# Shaping a minibinder against a phosphotransferase

The target is a phosphotransferase from a Dehalococcoidia bacterium.

Target sequence: MTMDSRDIDLETLEKLGEGYEAEIFAWEDGQALRLFREGHERNVEPERIAIPAAIAGGIPAPRIGEPLHVAGREGTVMERIDGENLLDLVGRKPWFMTREAWETGKIHAQLNALPAPDGLATVHERVREWIGNVEVPPHLTDVAEETLAELEGGDRFCHSDFHPGNILLEPGGRRVVIDWGFCAAGPLESDVARSVALLRLGEPLDPSPAMRVITRLFRPLAAFVYLRGYQLVAPVDMPLMWRWVIVRAIEHLAIVRAISPPDADIPDPVEDVEQLIAHARRRLGTRS

Starting minibinder: MDEKLVKRGGDLMYDIMDIFMDAKSLDEVKKLIKELLNKNKEEFKLIFKVTNKFFKGKGVKFNEENALDDFIKLLIKEFGLDEEYLKKKS

In silico complex, binder last:
């Protein structure tokens, strides 16, 4: 039986942020409340598994408290991190782009060095869920299924959404990783490939003309510097990573289509996705 | 702004990163980037214009006669794409 002793009007809380699956509010005693949207409770358990394991492995993450219900929704009270995400920082101070891409890569490699905790889905399972539940052009679905069938699984700790927007920079210089609800077990190359796709396919929301140009011109540099930062810490099987990029680009198309409101004026990334696949194939062909 | 030019500029940046990924020495990088940028002068000009606006040239003065050498110098100095990096990937 669930008791909602916290029947709080959410409009009275300061909203700190939100995502597809949850909202973040300021909470008592300088904490944060992560409150899952109805129908998105599937990420509660992965997050509660992943965060303690990441902290135990030396990856900075927000400490979590006990689960609770607030206003009829499932939530977690957690450490409030006093910091700005790296993507917003670079938007204000573009000269920090390479530093933050470099640091993103280093932290990601440290996470992927850890074994995945028990109880997480596999990367294969998570990719199939996205591609199978969202309309994607059949020729891309075929490519994804054929490629995924050739790819081996793994037991590395994969974040599955690792990019500068999910890293908060504290005033003292610590970088804290957030949004652990998509974590999965798989080979490190699958997670590197997801981050490459995120960095190469990402578009700013409502960009100024100048920001659109900057994003299009410098996405390649950001992705490259991220990869170099990663490789400083751990080797990456580059042919395997590029094969995963093919799959992850198609997954990215599915994710964007799933999270974009039908009436929103948000660009469909299919052309950019096909271009990334073509690039991945050129990288694989040049090694033959 | 010419959207086709911006897309070609982005493609050119991917080609430049591929050169850094594949090359074995800084001399090879310079040679290959010179060849690439000489064939893509409009795109190169756009990249330099935007780079100068956002990375304000403390170390690199941009002009057409030295533009290629200045761009390579900028990539090496400001973005950490140096000889030490090239050695580590081999």
């Amino acid at each position: 039986m669930t008791m909602d002793s916290r029947d709080i009007d959410l409009e009275t809380l300061e909203k700190l942020g939100e995502g597809y699956e949850a909202e973040i509010f300021a909470w008592e005693d300088g904490q944060a409340l992560r409150l899952f949207r109805e129908g998105h409770e599937r990420n509660v358990e992965p997050e509660r598994i992943a965060i303690p394991a990441a902290i135990a492995g030396g990856i900075p993450a927000p400490r979590i408290g006990e689960p609770l219900h607030v206003a009829g929704r499932e939530g977690t009270v957690m450490e409030r991190i006093d910091g700005e995400n790296l993507l917003d920082l670079v938007g204000r101070k573009p000269w920090f782009m390479t530093r933050e891409a470099w640091e993103t890569g280093k932290i990601h490699a440290q996470l992927n060095a850890l074994p995945a905790p028990d109880g997480l889905a596999t990367v294969h399972e998570r990719v199939r869920e996205w591609i199978g539940n969202v309309e994607v052009p059949p020729h891309l679905t075929d490519v994804a299924e054929e490629t995924l069938a050739e790819l081996e699984g793994g037991d590395r700790f994969c974040h599955s959404d690792f990019h500068p927007g999910n890293i908060l920079l504290e005033p003292g210089g610590r970088r804290v990783v957030i949004d652990w609800g998509f974590c999965a077990a798989g080979p490190l190359e699958s997670d590197v490939a997801r981050s490459v796709a995120l960095l190469r396919l990402g578009e700013p929301l409502d960009p100024s003309p100048a920001m659109r140009v900057i994003t299009r011109l410098f996405r390649p540099l950001a992705a490259f510097v991220y990869l170099r930062g990663y490789q400083l810490v751990a080797p990456v099987d580059m042919p395997l990573m590029w094969r995963w990029v093919i799959v992850r680009a198609i997954e990215h198309l599915a994710i964007v289509r799933a999270i974009s409101p039908p009436d929103a004026d948000i660009p469909d990334p299919v052309e950019d996705v096909e271009q990334l696949i073509a690039h991945a194939r050129r990288r694989l062909g040049t090694r033959s | 702004m010419d959207e086709k030019l911006v897309k070609r500029g982005g493609d050119l940046m991917y080609d430049i990163m591929d050169i850094f990924m594949d090359a074995k020495s800084l001399d090879e990088v310079k040679k290959l980037i010179k060849e690439l940028l000489n064939k893509n002068k409009e795109e190169f000009k756009l990249i330099f214009k935007v780079t100068n606006k956002f990375f304000k040239g403390k170390g690199v003065k941009f002009n057409e006669e030295n533009a290629l050498d200045d761009f390579i110098k900028l990539l090496i100095k400001e973005f950490g794409l140096d000889e030490e990096y090239l050695k580590k990937k081999s």

Nothing here is measured: every structure and every outcome is a prediction.

## Helix 3 and the hydrophobic patch

The first step is V50I. In the starting design, our first incumbent, V50 sits on binder helix 3 against the target's L217 and F218. The predicted outcome for engagement of the target is essentially no change. Isoleucine keeps those neighbors and also reaches target V213, but the extra methyl group seems to add little. Valine stays.

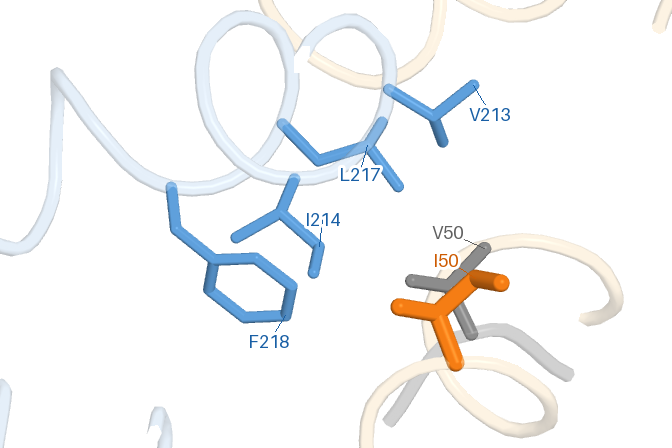
V50I beside target V213, I214, L217 and F218, with the old side chain in gray, the new one in orange and target residues in blue. In every panel, a dashed line is a polar contact in that particular model; the description keeps to bonds found in a majority of the models.

## Helix 1 and the target's arginines

Next come V6Y and Y14T, both on helix 1. V6 touches target V213 and R216, while Y14 hydrogen-bonds to target R200 and leans on P220 and H279. This variant is predicted to be a better binder than the incumbent, and both mutations carry forward.

Y6 extends to target L217, and T14 keeps P220 and H279 while letting go of R200. Binder E3 also gains a salt bridge to target R216. Wider coverage at position 6 or less bulk at 14 could be responsible.

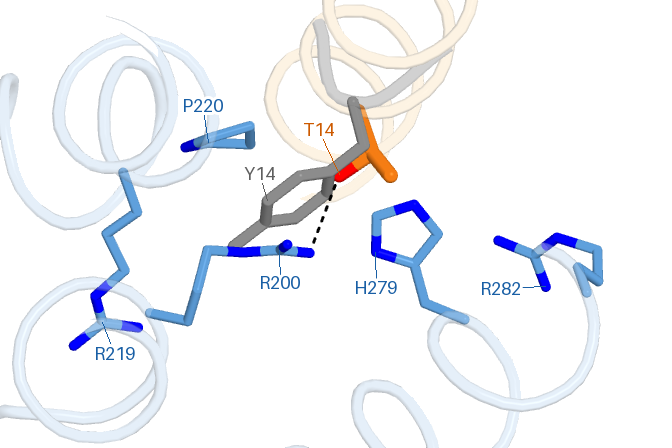
Y14T among target R200, R219, P220, H279 and R282.

Now consider D18L. Binder D18 forms a hydrogen bond with target H279 and a salt bridge with R283. The variant is expected to bind more weakly than the incumbent, so D18 stays. Leucine rests against the same residues but can make neither polar interaction, which suggests that this spot needs complementary chemistry as well as contact.

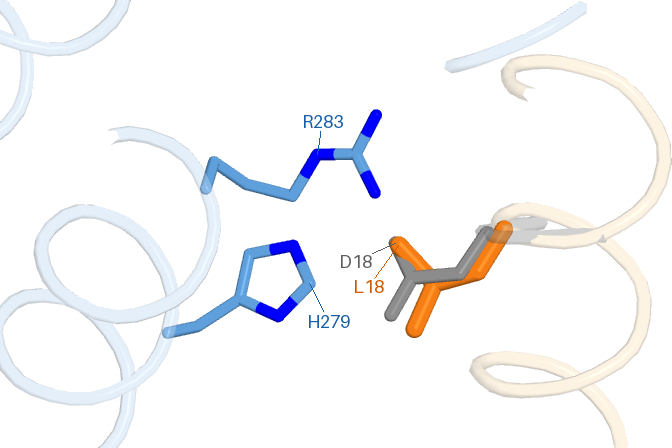
D18L with target H279 and R283.

The binder is next altered by G9W and D18W. G9 only grazes target L217, and D18 holds its polar links to H279 and R283. The modelled grip loosens sharply, and the pair is dropped. No reliable bound arrangement emerges, so there are no new contacts to read. Crowding by either tryptophan and loss of the aspartate's bonds are plausible causes.

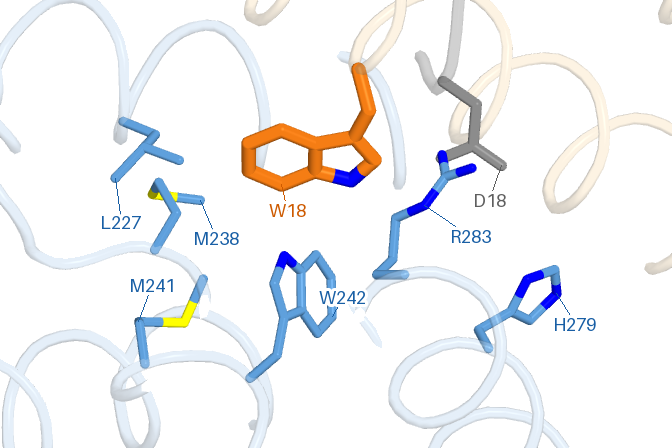
D18W with target L227, M238, M241, W242, H279 and R283.

The following step pairs D22W on helix 1 with Y85D on helix 5. D22 makes a salt bridge to target R283, and Y85 lies against target F224 and R228. The computed outcome is a loss of binding, and neither mutation is kept.

W22 still touches R283, without the charge pairing. D85 gains a salt bridge to R228 but leaves F224, and binder M21 slips off target W242 and R283. The new ion pair apparently cannot repay these losses.

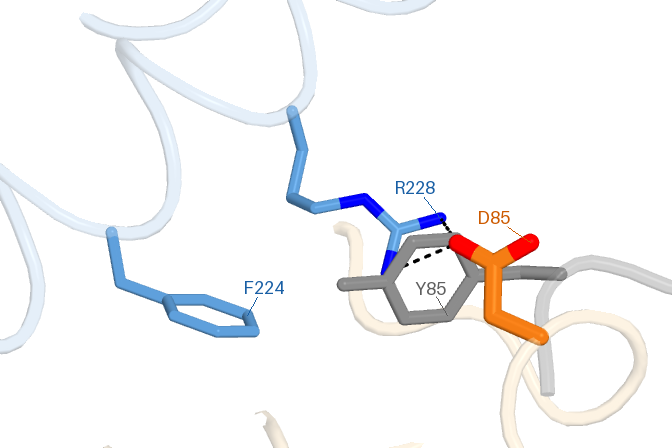
Y85D next to target F224 and R228.

## The nonpolar faces of helices 1 and 3

M21E and F54V arrive together. On helix 1, M21 nestles against target F224, W242 and R283. On helix 3, F54 spans target P94, A210, V213, I214 and F218, and its backbone hydrogen-bonds to that of W95. The variant is predicted to be about as good a binder as the incumbent, which stays.

E21 merely brushes the target, and V54 retains only P94 and I214. Either the larger side chains contribute less than their reach suggests, or new packing by binder M17 and D18 compensates.

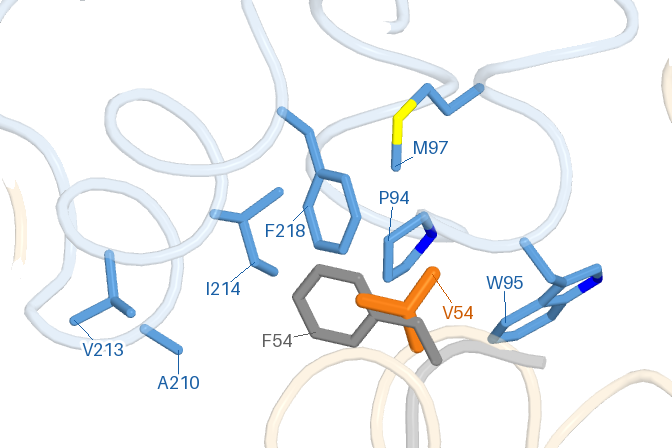
F54V amid target P94, W95, M97, A210, V213, I214 and F218.

Next is M13Y, where the helix 1 methionine contacts target F218, P220 and L221. This binder is expected to bind about as strongly as the incumbent, so M13 remains. Tyrosine gives up L221 but still covers F218 and P220, which may be the contacts that matter most here.

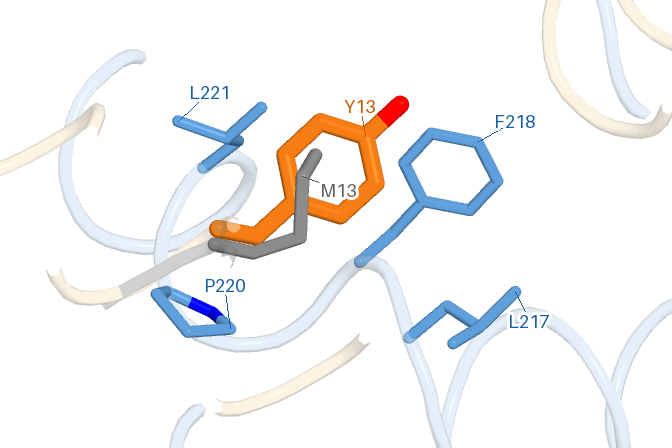
M13Y near target L217, F218, P220 and L221.

## Helix 4 and the neighboring helices

F79I alters helix 4, where phenylalanine meets target T98, L221 and V225. The predicted grip tightens, making this the new incumbent. Isoleucine keeps V225, trades the others for F224 and makes a backbone hydrogen bond to target R228. Binder D11 also gains a hydrogen bond to target Q275. A smaller nonpolar side chain may let the binder settle more comfortably.

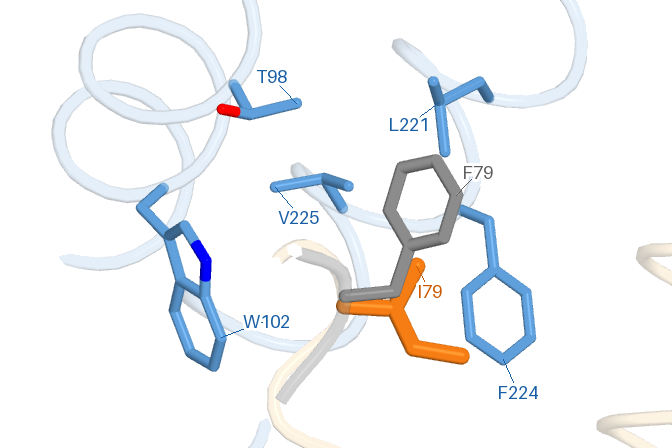
F79I with target T98, W102, L221, F224 and V225.

Back on helix 1, Y6L is combined with T14I. Y6 lies along target V213, R216 and L217, and T14 against P220 and H279. The computed effect on binding is negligible, and the incumbent holds. Leucine covers the same residues as tyrosine, while isoleucine adds contact with target R200. Neither the aromatic ring nor the threonine hydroxyl appears essential, although opposing effects could cancel.

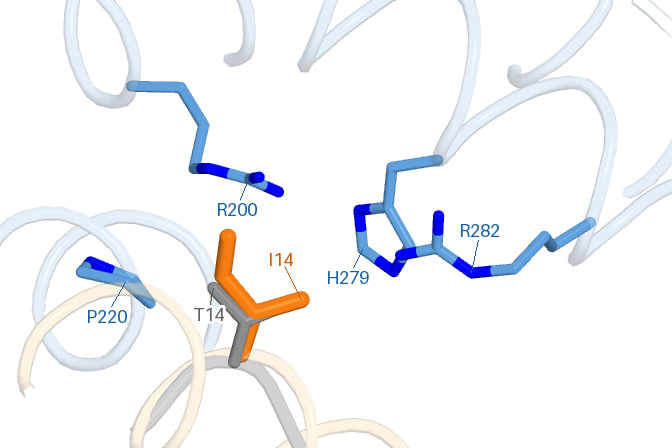
T14I among target R200, P220, H279 and R282.

F54V returns, now with I79A. F54 still stretches from target P94 to F218, and I79 touches F224 and V225, with its backbone bonded to R228. The variant is predicted to be a better binder than the incumbent, and both mutations carry forward.

V54 keeps only target P94 and I214, and A79 only F224, so the local contacts do not explain the gain. Less bulk may allow a better overall seating, as binder M1 now reaches target V213 and Y6 reaches R212. Neither mutation can take the credit alone.

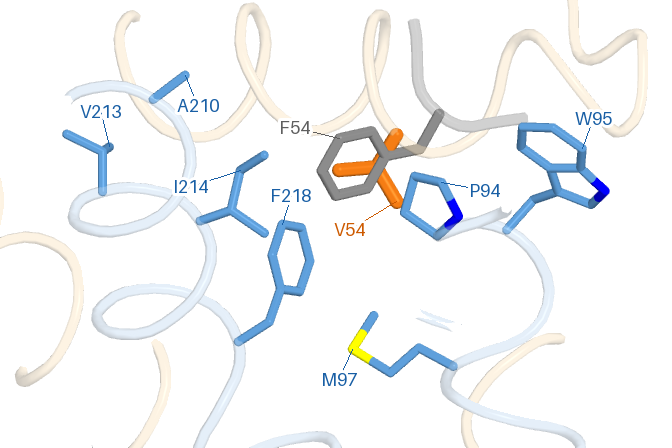
F54V with target P94, W95, M97, A210, V213, I214 and F218.

Now take G10I and A79H. G10 on helix 1 skims target R216, L217 and P220, while A79 rests on F224. This binder is expected to bind more weakly than the incumbent and is set aside.

I10 presses on the residues that glycine skimmed. H79 leaves F224 for target T98, W102 and V225, hydrogen-bonding to T98. Added bulk at either site may disturb the fit despite the new contacts.

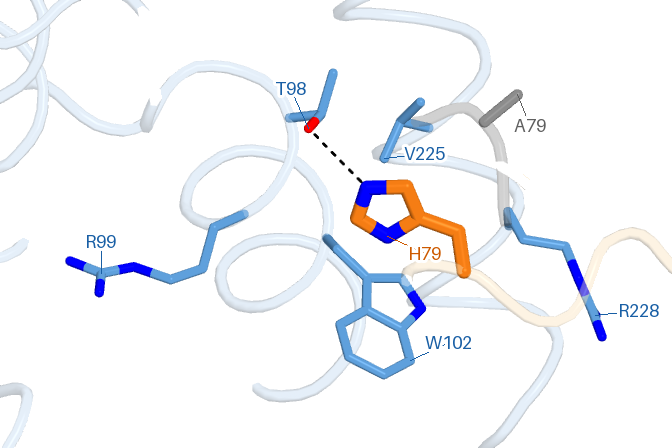
A79H, with the old binder laid onto the new pose, beside target T98, R99, W102, V225 and R228.

One position earlier on helix 4, E78F replaces a glutamate that touches and hydrogen-bonds to target T98. The modelled grip loosens, so E78 is retained. Phenylalanine contacts T98 and L221, but its ring cannot replace the hydrogen bond, which is probably worth more than the added packing.

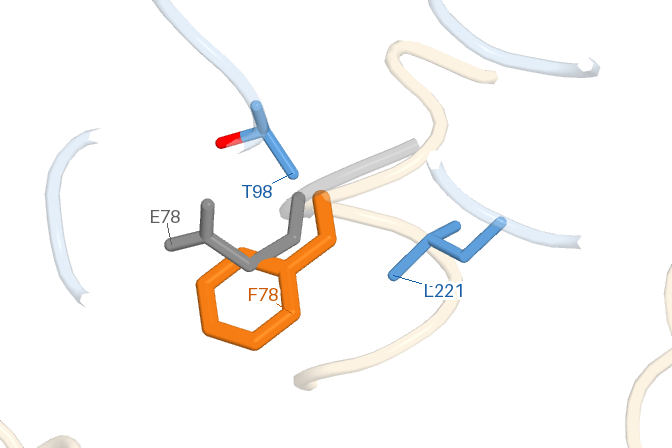
E78F beside target T98 and L221.

## Along helices 1 and 3

M13A comes with G57I. M13 sits against target F218 and P220, and G57 on helix 3 hardly reaches target W95. The predicted outcome for engagement is a loss, and the pair is discarded.

I57 now lies against W95, while A13 keeps only P220. Since the tolerated tyrosine preserved contact with F218, losing it is a reasonable suspect, though bulk at position 57 could also be at fault.

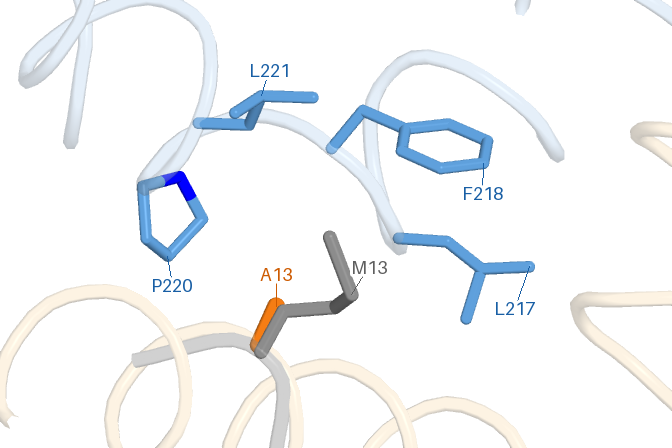
M13A near target L217, F218, P220 and L221.

T14I and M21E are then tried together. In this incumbent, T14 hydrogen-bonds to target R200 and touches P220 and H279, while M21 meets F224, W242 and R283. The variant is computed to be about as good a binder as the incumbent and does not replace it. I14 swaps the hydrogen bond for packing against R200, and E21 keeps only R283. Both positions again look tolerant.

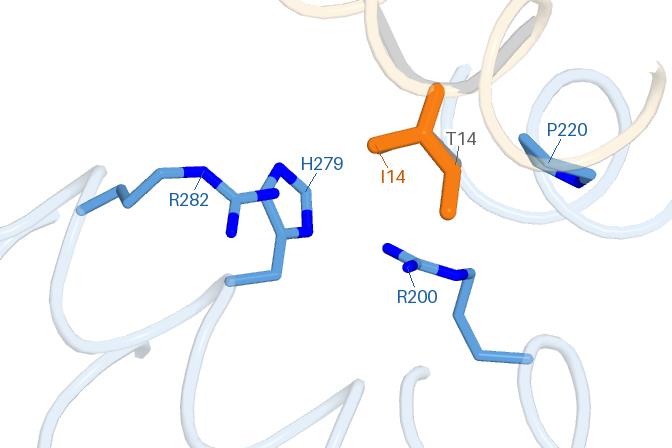
T14I with target R200, P220, H279 and R282.

## The whole interface

The best design carries V6Y, Y14T, F54V and F79A, and is predicted to bind far better than the start, with a confidently modelled interface.

Final sequence: MDEKLYKRGGDLMTDIMDIFMDAKSLDEVKKLIKELLNKNKEEFKLIFKVTNKVFKGKGVKFNEENALDDFIKLLIKEAGLDEEYLKKKS

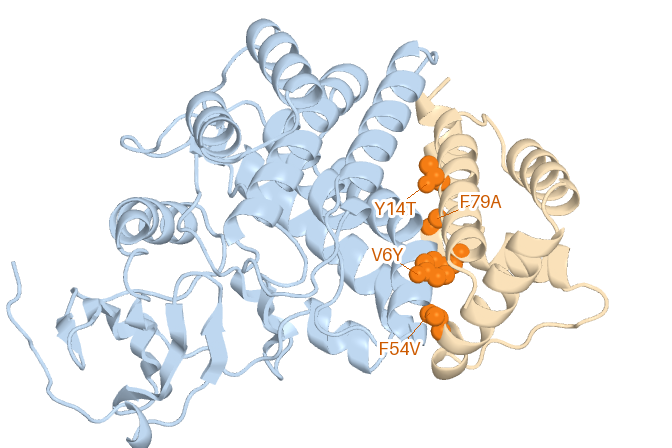
The final complex, with the target in pale blue, the binder in pale orange and side chains that differ from the start as orange spheres.

The predictions favor a nonpolar center flanked by polar anchors. Binder M13, M17, F20, L81 and Y85 cover the target's surface from F218 to F224, and position 13 seems to need enough length to reach F218. On helix 3, L46, I47 and V50 meet target L217. The best-supported anchors are carboxylates: binder D18 facing target H279 and R283, and binder E78 facing target T98. A hydrophobic replacement at either weakens predicted binding.

At binder position 79, the predictions prefer a nonpolar residue smaller than phenylalanine. Paired mutations give less certain support for tyrosine or leucine at 6, threonine or isoleucine at 14, valine at 54, and keeping D22 and Y85. They also caution against bulky replacements for the glycines at 9, 10 and 57. Against this target, the predictions favor preserving the polar partnerships and choosing side chains that fit over simply adding contact.